# Fitting a nanobody to the aromatic face of a cold-shock domain

The site on this target, a cold-shock domain (CSD)-containing protein, poses a mixed chemical problem. Exposed aromatic rings lie among lysines and carboxylates, so a binder must cover a nonpolar surface without stripping water from neighbouring charges that it cannot pair.

Target sequence: MPVGRVKWFNAEKGFGFIEHPGHPDVFAHYSAIKSQGFRKLNEGDEVEFEVEEGQRGKGPQAKNIVVTKAAPEGGNNSRPQRQSRW

Starting nanobody (VHH): EVQLVESGGGLVQAGGSLRLSCAASGFISNFLLEGWYRQAPGKQRVVVASITSGGNTFYSNSVKGRFTISRDNAKNTVYLQMNSLKPEDTAVYYCAKFSLSGSYSSGYVADYWGQGTQVTVSS

In silico complex, binder last:
């Protein structure tokens, strides 16, 4: 089962991309998320998915996406404390 | 270059139906998905329905069962059939298409948006 990490997902537009180590990034649409109700993807989520290969200028897209480990808050993009105290 | 033009909006009584159309003026290569989005007065624009290049559909919970998105590839046109309309469906409806420009790993998503069509549902 392919495993990857959500690169980014735009909830307004309804799509994003999954990093798939050793392979091209994979397109992810709301329709591909296995729990289709309210569930969305967040940057850094670890996911299992199936890959549907694209044809004629189209890249791979994900199917049956399941979040296996939710991204920790701040784990991907922690910033150093800025020193501007004025 | 590529322009999207919405049509089919208007004033309709609650319970009525409208069919929105979105025609593209040109070809968009490496197409990922397209859909309908709406913005009600004082609210953020939100997805209503979308369809991938492979034909997979998504509907927001507020329209599921009432709205249907479809595509006519020969006419380069996407439709939104809106049935059982409610006053809360009142909004400006936008169509959008999204394509990948560049490689998958470093690719940029190009957004194409229409100017919007007003849908007003009176009680």
């Amino acid at each position: 089962m392919p495993v990857g990490r959500v690169k980014w997902f735009n909830a307004e537009k309804g799509f994003g991309f999954i990093e798939h180590p050793g392979h091209p990034d994979v397109f992810a649409h709301y329709s591909a998320i296995k729990s289709q109700g309210f569930r969305k993807l967040n940057e850094g989520d670890e996911v299992e998915f199936e890959v549907e290969e694209g044809q004629r200028g189209k890249g791979p897209q994900a199917k049956n996406i399941v979040v296996t480990k939710a991204a920790p808050e701040g784990g991907n993009n922690s910033r150093p404390q800025r020193q501007s105290r004025w | 270059e590529v322009q999207l033009v919405e049509s089919g909006g208007g004033l309709v009584q609650a319970g009525g139906s409208l069919r929105l159309s979105c025609a593209a003026s040109g070809f968009i290569s490496n197409f990922l998905l397209e859909g309908w989005y709406r913005q009600a007065p004082g609210k953020q624009r939100v997805v209503v329905a979308s369809i991938t290049s492979g034909g997979n559909t998504f509907y927001s919970n507020s329209v599921k069962g009432r709205f249907t998105i479809s595509r006519d590839n020969a006419k380069n046109t996407v439709y939104l059939q809106m049935n059982s309309l409610k006053p809360e469906d009142t909004a400006v409806y936008y169509c959008a298409k999204f394509s990948l420009s560049g490689s998958y790993s470093s690719g940029y998503v190009a957004d194409y948006w229409g100017q919007g069509t007003q849908v007003t549902v009176s009680s």

Every structure and effect described here comes from computer modelling of the interface rather than from measurement. Numbering is sequential along each chain and follows no antibody scheme. All substitutions are in the binder, and each round is built on and compared with the best design so far, called the current lead.

## Round 1

Asn30→Thr in CDR1 is paired with Thr52→Tyr in CDR2. Asn30 has no persistent partner, whereas Thr52 rests against target His29.

In terms of predicted binding, the pair is a large step backward from the starting design and is discarded. The variant cannot be placed reliably on the target. A tyrosine ring may be too large for the space beside target His29, although the two substitutions are not tested separately.

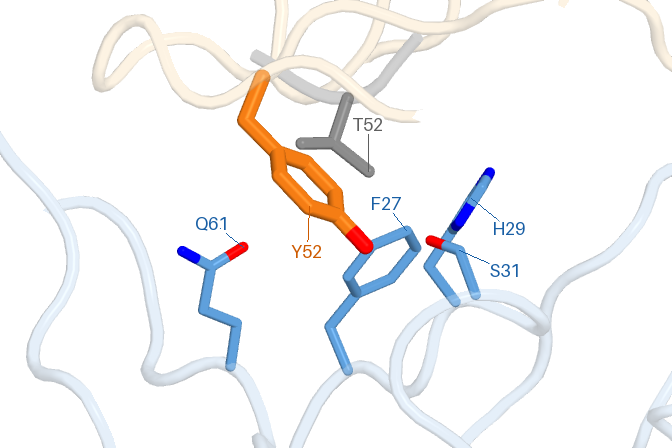
Thr52→Tyr, with the old side chain in gray, the new one in orange, and target Phe27, His29, Ser31 and Gln61 in blue. Throughout, dashed lines are the polar contacts of just the one model drawn; some don't hold up in repeat predictions, and the text doesn't count them.

## Round 2

Asn30→Gln, Leu33→Val, Ser50→Leu and Tyr104→Val span all three CDRs. Asn30 is free, Leu33 covers target Phe15 and Phe27, and Ser50 hydrogen-bonds to target His29. Tyr104 lies against target Phe17, Asp25, Val26, Gly59 and Pro60.

With these substitutions applied, predicted binding is greatly reduced, and none is kept. No dependable binding geometry emerges. Leucine cannot reproduce the serine's hydrogen bond, and both valines offer less packing surface, but the responsible change is unknown.

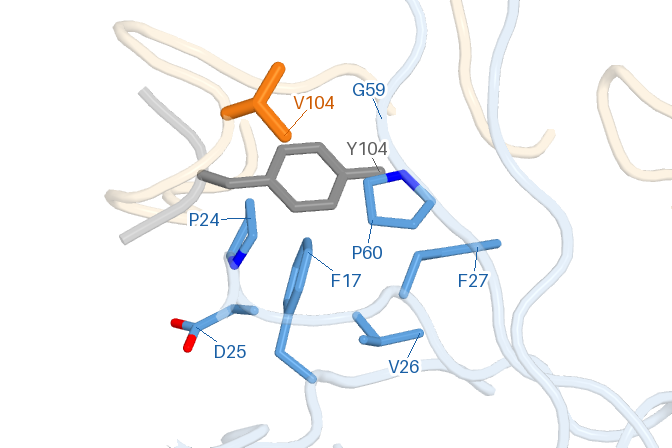
Tyr104→Val, overlaid on the earlier design's pose, near target Phe17, Asp25, Gly59 and Pro60.

## Round 3

Phe31→Gln alters a CDR1 residue that grazes target Lys58. Ser105→Asp alters a CDR3 residue whose backbone hydrogen-bonds to target Lys7.

The variant is predicted to perform on par with the current lead, which stays. Gln31 makes no lasting contact. Asp105 keeps the backbone bond and adds a hydrogen bond to the backbone of target Asp25, but repulsion between the two carboxylates may cancel that gain.

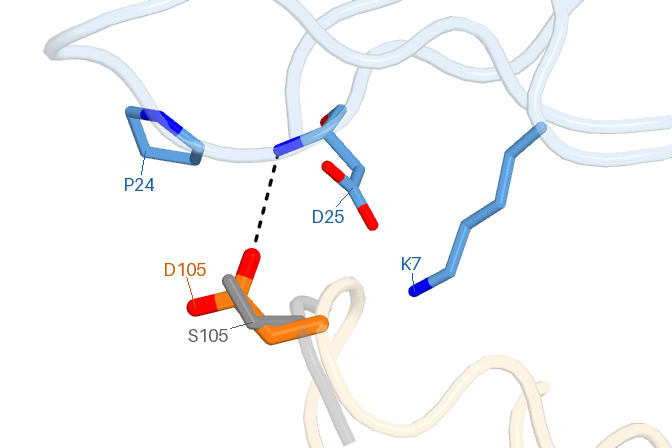
Ser105→Asp beside target Lys7, Pro24 and Asp25.

## Round 4

Gly54→Asn and Asn56→Asp in CDR2 accompany Ser105→Gly and Asp111→Glu in CDR3. Gly54 has no stable contact, and Asn56 only brushes target His29, Ser31 and Gln61. Ser105 bonds to target Lys7, while Asp111 forms a salt bridge with target Lys13.

The combination boosts predicted affinity and becomes the current lead. Asn54 hydrogen-bonds to target Glu52 and Gln61, and Asp56 forms a salt bridge with target Lys63, despite lying near Glu52. Glu111 preserves the pairing with target Lys13, while Gly105 makes only faint contact. In the framework, Arg45 exchanges its salt bridge to target Glu12 for packing against target Trp86, and Val46 and Val47 engage that glutamate instead. The new polar network in CDR2 plausibly explains the gain, though no substitution is isolated.

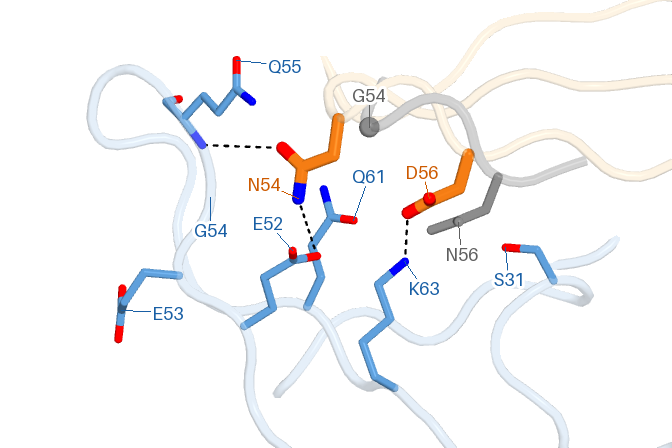
Asn56→Asp and Gly54→Asn with target Ser31, Glu52, Gln61 and Lys63.

## Round 5

Asp56→Phe replaces the partner of target Lys63. Tyr104→Phe removes the hydroxyl from a residue that now hydrogen-bonds to the target backbone at Phe27 and Pro60.

In the model, this variant seems to bind far less strongly than the current lead, and it is set aside. Phe104 retains the ring packing without the hydrogen bonds. Phe56 forfeits the salt bridge and presses against target Glu52, which loses its bond to binder Asn54. Placing a nonpolar ring against a carboxylate is probably costly, and the missing hydroxyl may contribute.

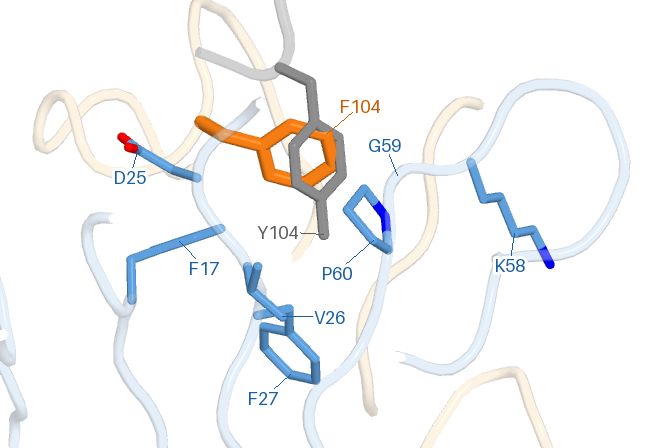
Tyr104→Phe among target Phe17, Asp25, Phe27, Gly59 and Pro60.

## Round 6

Ser50→Leu replaces the CDR2 hydrogen-bond partner of target His29, and Leu100→Arg changes a CDR3 residue in light contact with target Phe17.

For computed binding, this is a step backward, and the current lead stands. Arg100 lies against target Phe17 and bonds to the target backbone at Asp25 and Pro60. Leu50, however, loses the histidine bond, and binder Val46 and Val47 lose contacts with target Glu12. These losses appear to outweigh what the arginine adds.

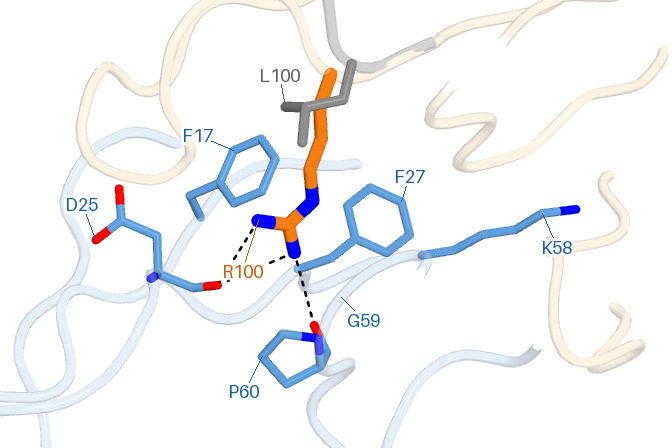
Leu100→Arg with target Phe17, Asp25 and Pro60.

## Round 7

Thr52→Lys and Ser53→Lys change adjacent CDR2 residues. Thr52 contacts target His29, while Ser53 touches target Lys58 and hydrogen-bonds to target Gln61.

With both lysines in place, binding is expected to fall sharply, so neither is retained. The model finds no convincing arrangement of the complex. Two long, positive side chains may crowd this surface and repel target Lys58.

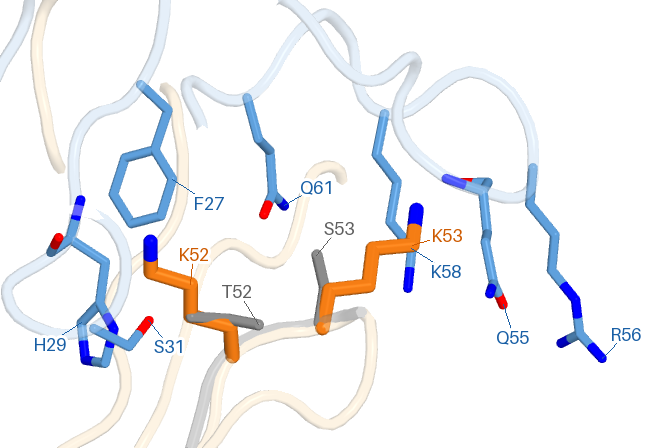
Thr52→Lys and Ser53→Lys, overlaid on the earlier design's pose, near target His29, Lys58 and Gln61.

## Round 8

Phe31→Tyr and Gly105→Thr affect lightly engaged positions: Phe31 skims target Lys58, and Gly105 skims target Lys7 and Asp25.

Against the target, the modelled variant performs about as well as the current lead and is not adopted. Tyr31 remains peripheral, and Thr105 makes a backbone hydrogen bond to target Lys7. Serine and aspartate make the same bond, which suggests that this side chain matters little.

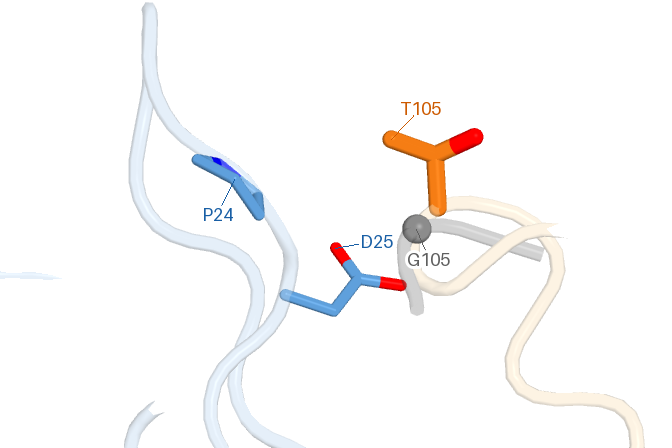
Gly105→Thr beside target Pro24 and Asp25.

## Round 9

Leu32→Gly in CDR1 is combined with Thr52→Trp, Leu100→Met and Tyr104→Trp. Leu32 contacts target Phe27, and Thr52 contacts target His29. Leu100 grazes target Phe17, against which Tyr104 also lies.

Together the substitutions severely compromise predicted affinity and are dropped. The resulting complex is too uncertain for its contacts to be read. As in rounds 1 and 7, a large residue at position 52 is a suspect, though lost leucine packing or the bulk of Trp104 could also matter.

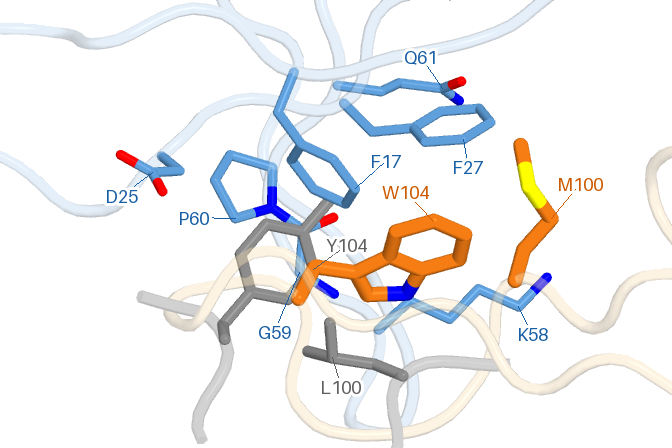
Tyr104→Trp and Leu100→Met with target Phe17, Asp25, Phe27 and Pro60.

## Round 10

Asn54→Asp puts a charge on the residue bonded to target Glu52 and Gln61. Tyr104→Thr removes the ring lying against target Phe17, Asp25, Gly59 and Pro60.

The variant is computed to bind about as strongly as the current lead, which is kept. Asp54 trades its hydrogen bonds for a salt bridge to target Lys63, while sitting near the like charge of Glu52. Thr104 only just reaches target Pro24, but binder Leu100 settles against target Phe17 and binder Ser106 bonds to target Lys7. The tyrosine thus appears replaceable, at least when other contacts compensate.

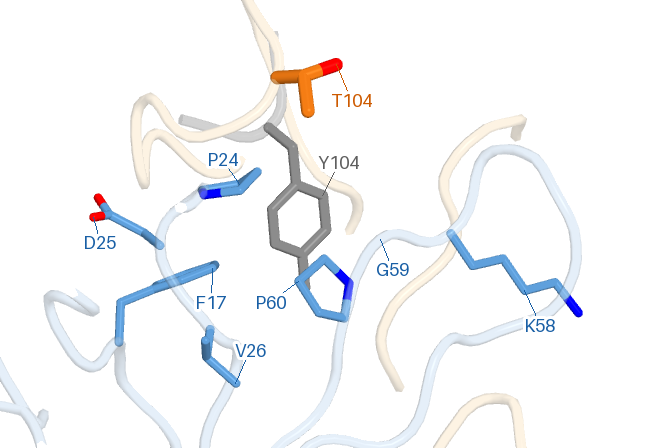
Tyr104→Thr with target Phe17, Pro24, Asp25 and Pro60.

## Round 11

Leu33→Phe and Asn54→Arg join the CDR3 substitutions Phe98→Met and Gly107→Leu. Leu33 covers target Phe15 and Phe27, and Asn54 bonds to target Glu52 and Gln61. Phe98 lies against target Lys13 and Phe15, and Gly107 brushes target Trp8.

In terms of predicted binding, the set is a major setback and is rejected. Phe33 extends to target His29, and Leu107 reaches target Phe17. Arg54 pairs with target Glu52 but approaches target Lys63, while Met98 loses target Lys13. The whole binder shifts, breaking the contacts of Ser50 and Thr52 with target His29 and the bond from Ser53 to target Gln61. Added bulk may lever CDR2 out of position.

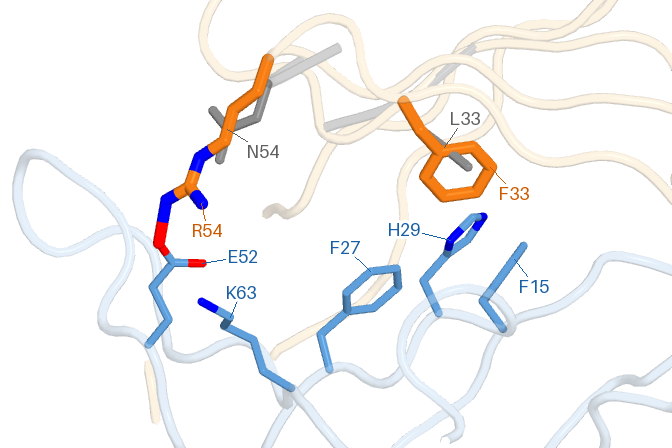
Leu33→Phe and Asn54→Arg, with the old binder overlaid on the new pose, near target Phe15, Phe27, His29, Glu52 and Lys63.

## Round 12

Thr57→Ile changes a CDR2 residue in marginal contact with target His29 and Ser31. Ala110→Arg changes a CDR3 residue with no regular partner.

With this pair applied, predicted binding is enhanced, and the variant becomes the current lead. Neither new side chain gains a target contact. Elsewhere, binder Leu100 closes onto target Phe17, while binder Arg45 and Trp113 leave target Trp86. The contacts do not clearly explain the improvement.

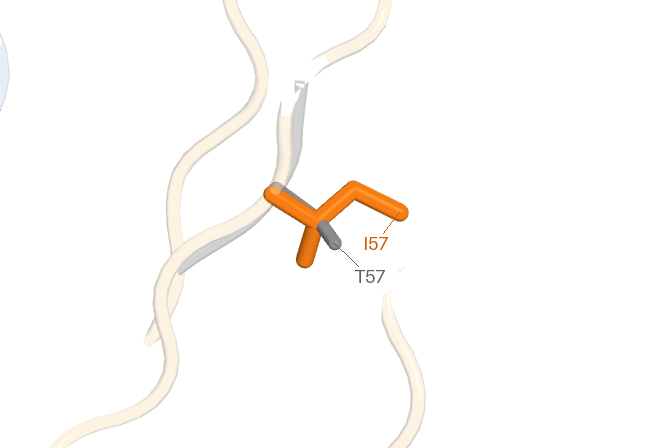
Thr57→Ile, with no target residue near enough to be drawn.

## Round 13

Leu33→Val shortens the side chain over target Phe15 and Phe27, and Leu100→Phe enlarges the one against target Phe17.

The variant is predicted to perform better than the current lead and replaces it. Val33 still contacts both rings, whereas Phe100 has no sustained target contact. Binder Leu32 gains contact with target Phe17 as binder Val109 loses it, and framework Tyr37 loses its hydrogen bond to target Lys13. A smaller residue at position 33 may let CDR1 sit more snugly, but Phe100 could act indirectly, and the same valine does not rescue the combination in round 2.

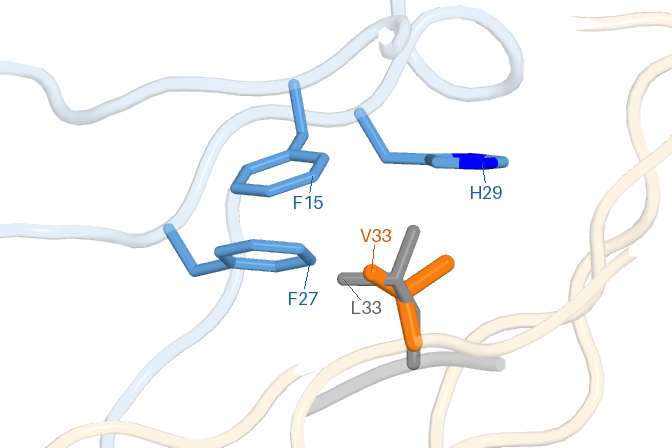
Leu33→Val against target Phe15, Phe27 and His29.

## Round 14

Leu32→Gln and Phe58→Tyr add polarity at two packing positions. Leu32 covers target Phe17 and Phe27, while Phe58 in CDR2 meets target Tyr30 and Ser31.

The pair compromises modelled affinity and is not carried forward. Gln32 keeps only target Phe27, and Tyr58 only target Tyr30, although binder Phe100 now reaches target Phe15 and Phe17. An amide probably suits the aromatic patch less well than leucine does, but the added hydroxyl may share the cost.

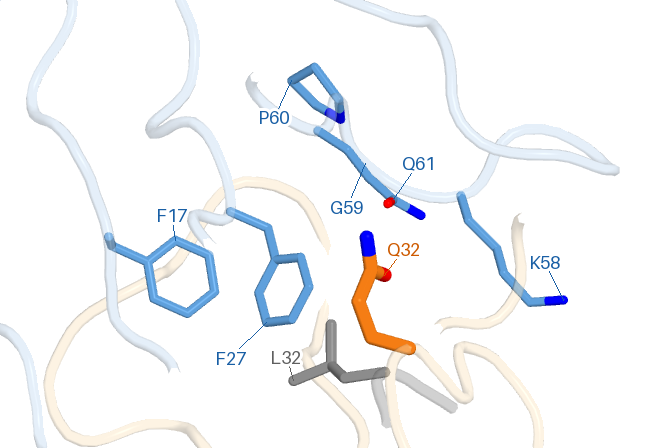
Leu32→Gln with target Phe17, Phe27, Pro60 and Gln61.

## Round 15

Asn54→Ser shortens the residue linking target Glu52 and Gln61. Phe98→His puts a smaller, polar ring where phenylalanine meets target Lys13 and Phe15.

The prediction suggests weaker binding than for the current lead, which remains in place. Ser54 bonds only to target Gln61, and His98 touches only target Phe15. Each gives up one partner, and either loss could account for the decline.

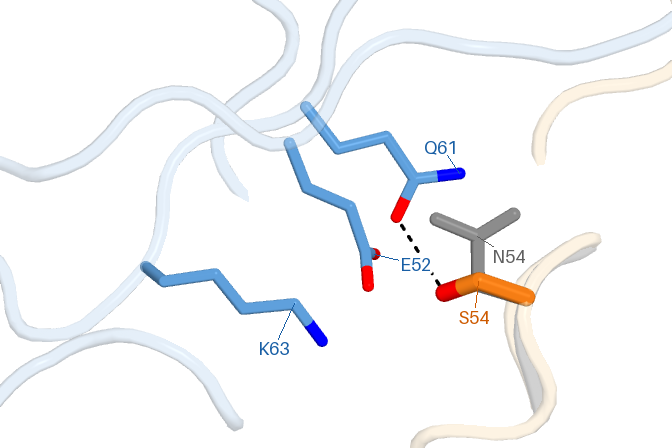
Asn54→Ser beside target Glu52, Gln61 and Lys63.

## Round 16

Val33→Ile is combined with Ser53→Arg, Asp56→Ile and Phe58→Tyr. Val33 covers target Phe15 and Phe27, and Ser53 now only grazes target Lys58. Asp56 pairs with target Lys63, and Phe58 meets target Tyr30 and Ser31.

For expected binding, this is a large step backward, and the current lead is unchanged. No trustworthy placement is found. Removing a carboxylate and adding an arginine near target lysines is plausibly unfavorable, though the individual effects cannot be separated.

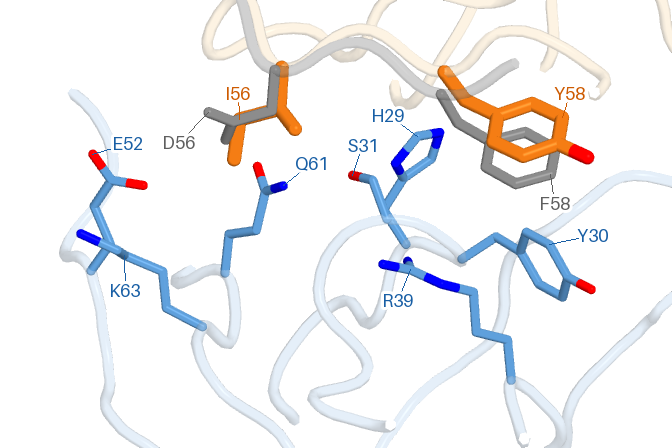
Asp56→Ile and Phe58→Tyr with target Tyr30, Ser31, Glu52 and Lys63.

## The resulting design

The best design overall comes from round 13 and carries Leu33→Val, Gly54→Asn, Asn56→Asp, Thr57→Ile, Leu100→Phe, Ser105→Gly, Ala110→Arg and Asp111→Glu. It is predicted to bind far better than the starting nanobody, with moderate confidence in the modelled interface.

Final sequence: EVQLVESGGGLVQAGGSLRLSCAASGFISNFLVEGWYRQAPGKQRVVVASITSNGDIFYSNSVKGRFTISRDNAKNTVYLQMNSLKPEDTAVYYCAKFSFSGSYGSGYVREYWGQGTQVTVSS

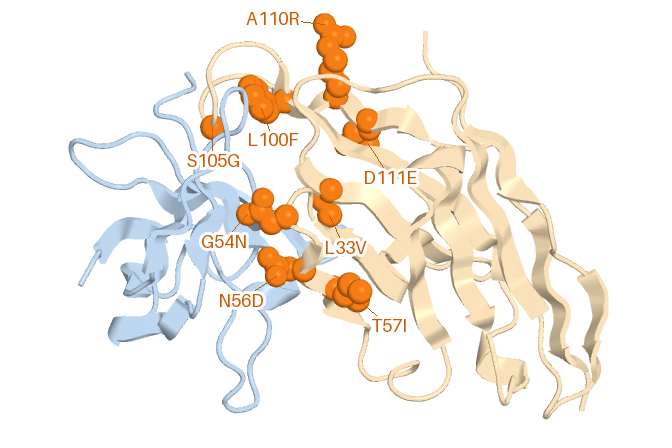
The whole final complex, with the target in pale blue, the binder in pale orange, and side chains that differ from the start as orange spheres.

## What the target wants from a binder

The predictions favor nonpolar side chains of matching size over the target's aromatic centre. Binder Leu32, Val33, Phe98 and Val109 together cover target Trp8, Phe15, Phe17 and Phe27, while binder Phe58 meets target Tyr30. Beside target His29, the preference is for small residues, namely a hydrogen-bonding Ser50 and a compact Thr52.

At the rim, the predictions favor complementary polar groups: Asn54 for target Glu52 and Gln61, Asp56 for target Lys63, and a carboxylate at position 111 for target Lys13. Framework Tyr37, Gln44, Val46 and Val47 add contacts around target Glu12 and Lys13. Binder positions 31 and 105 appear tolerant, and even the well-packed Tyr104 can give way to threonine when accompanied by Asp54. Ile57, Phe100 and Arg110 belong to favored combinations but have no clear direct role.

Because every round combines substitutions, these preferences remain inferences. With that limit, the predictions argue against bulk at binder position 52, positive charge at 53 or 54, nonpolar replacements at 50 or 56, and greater polarity at 32 or 98.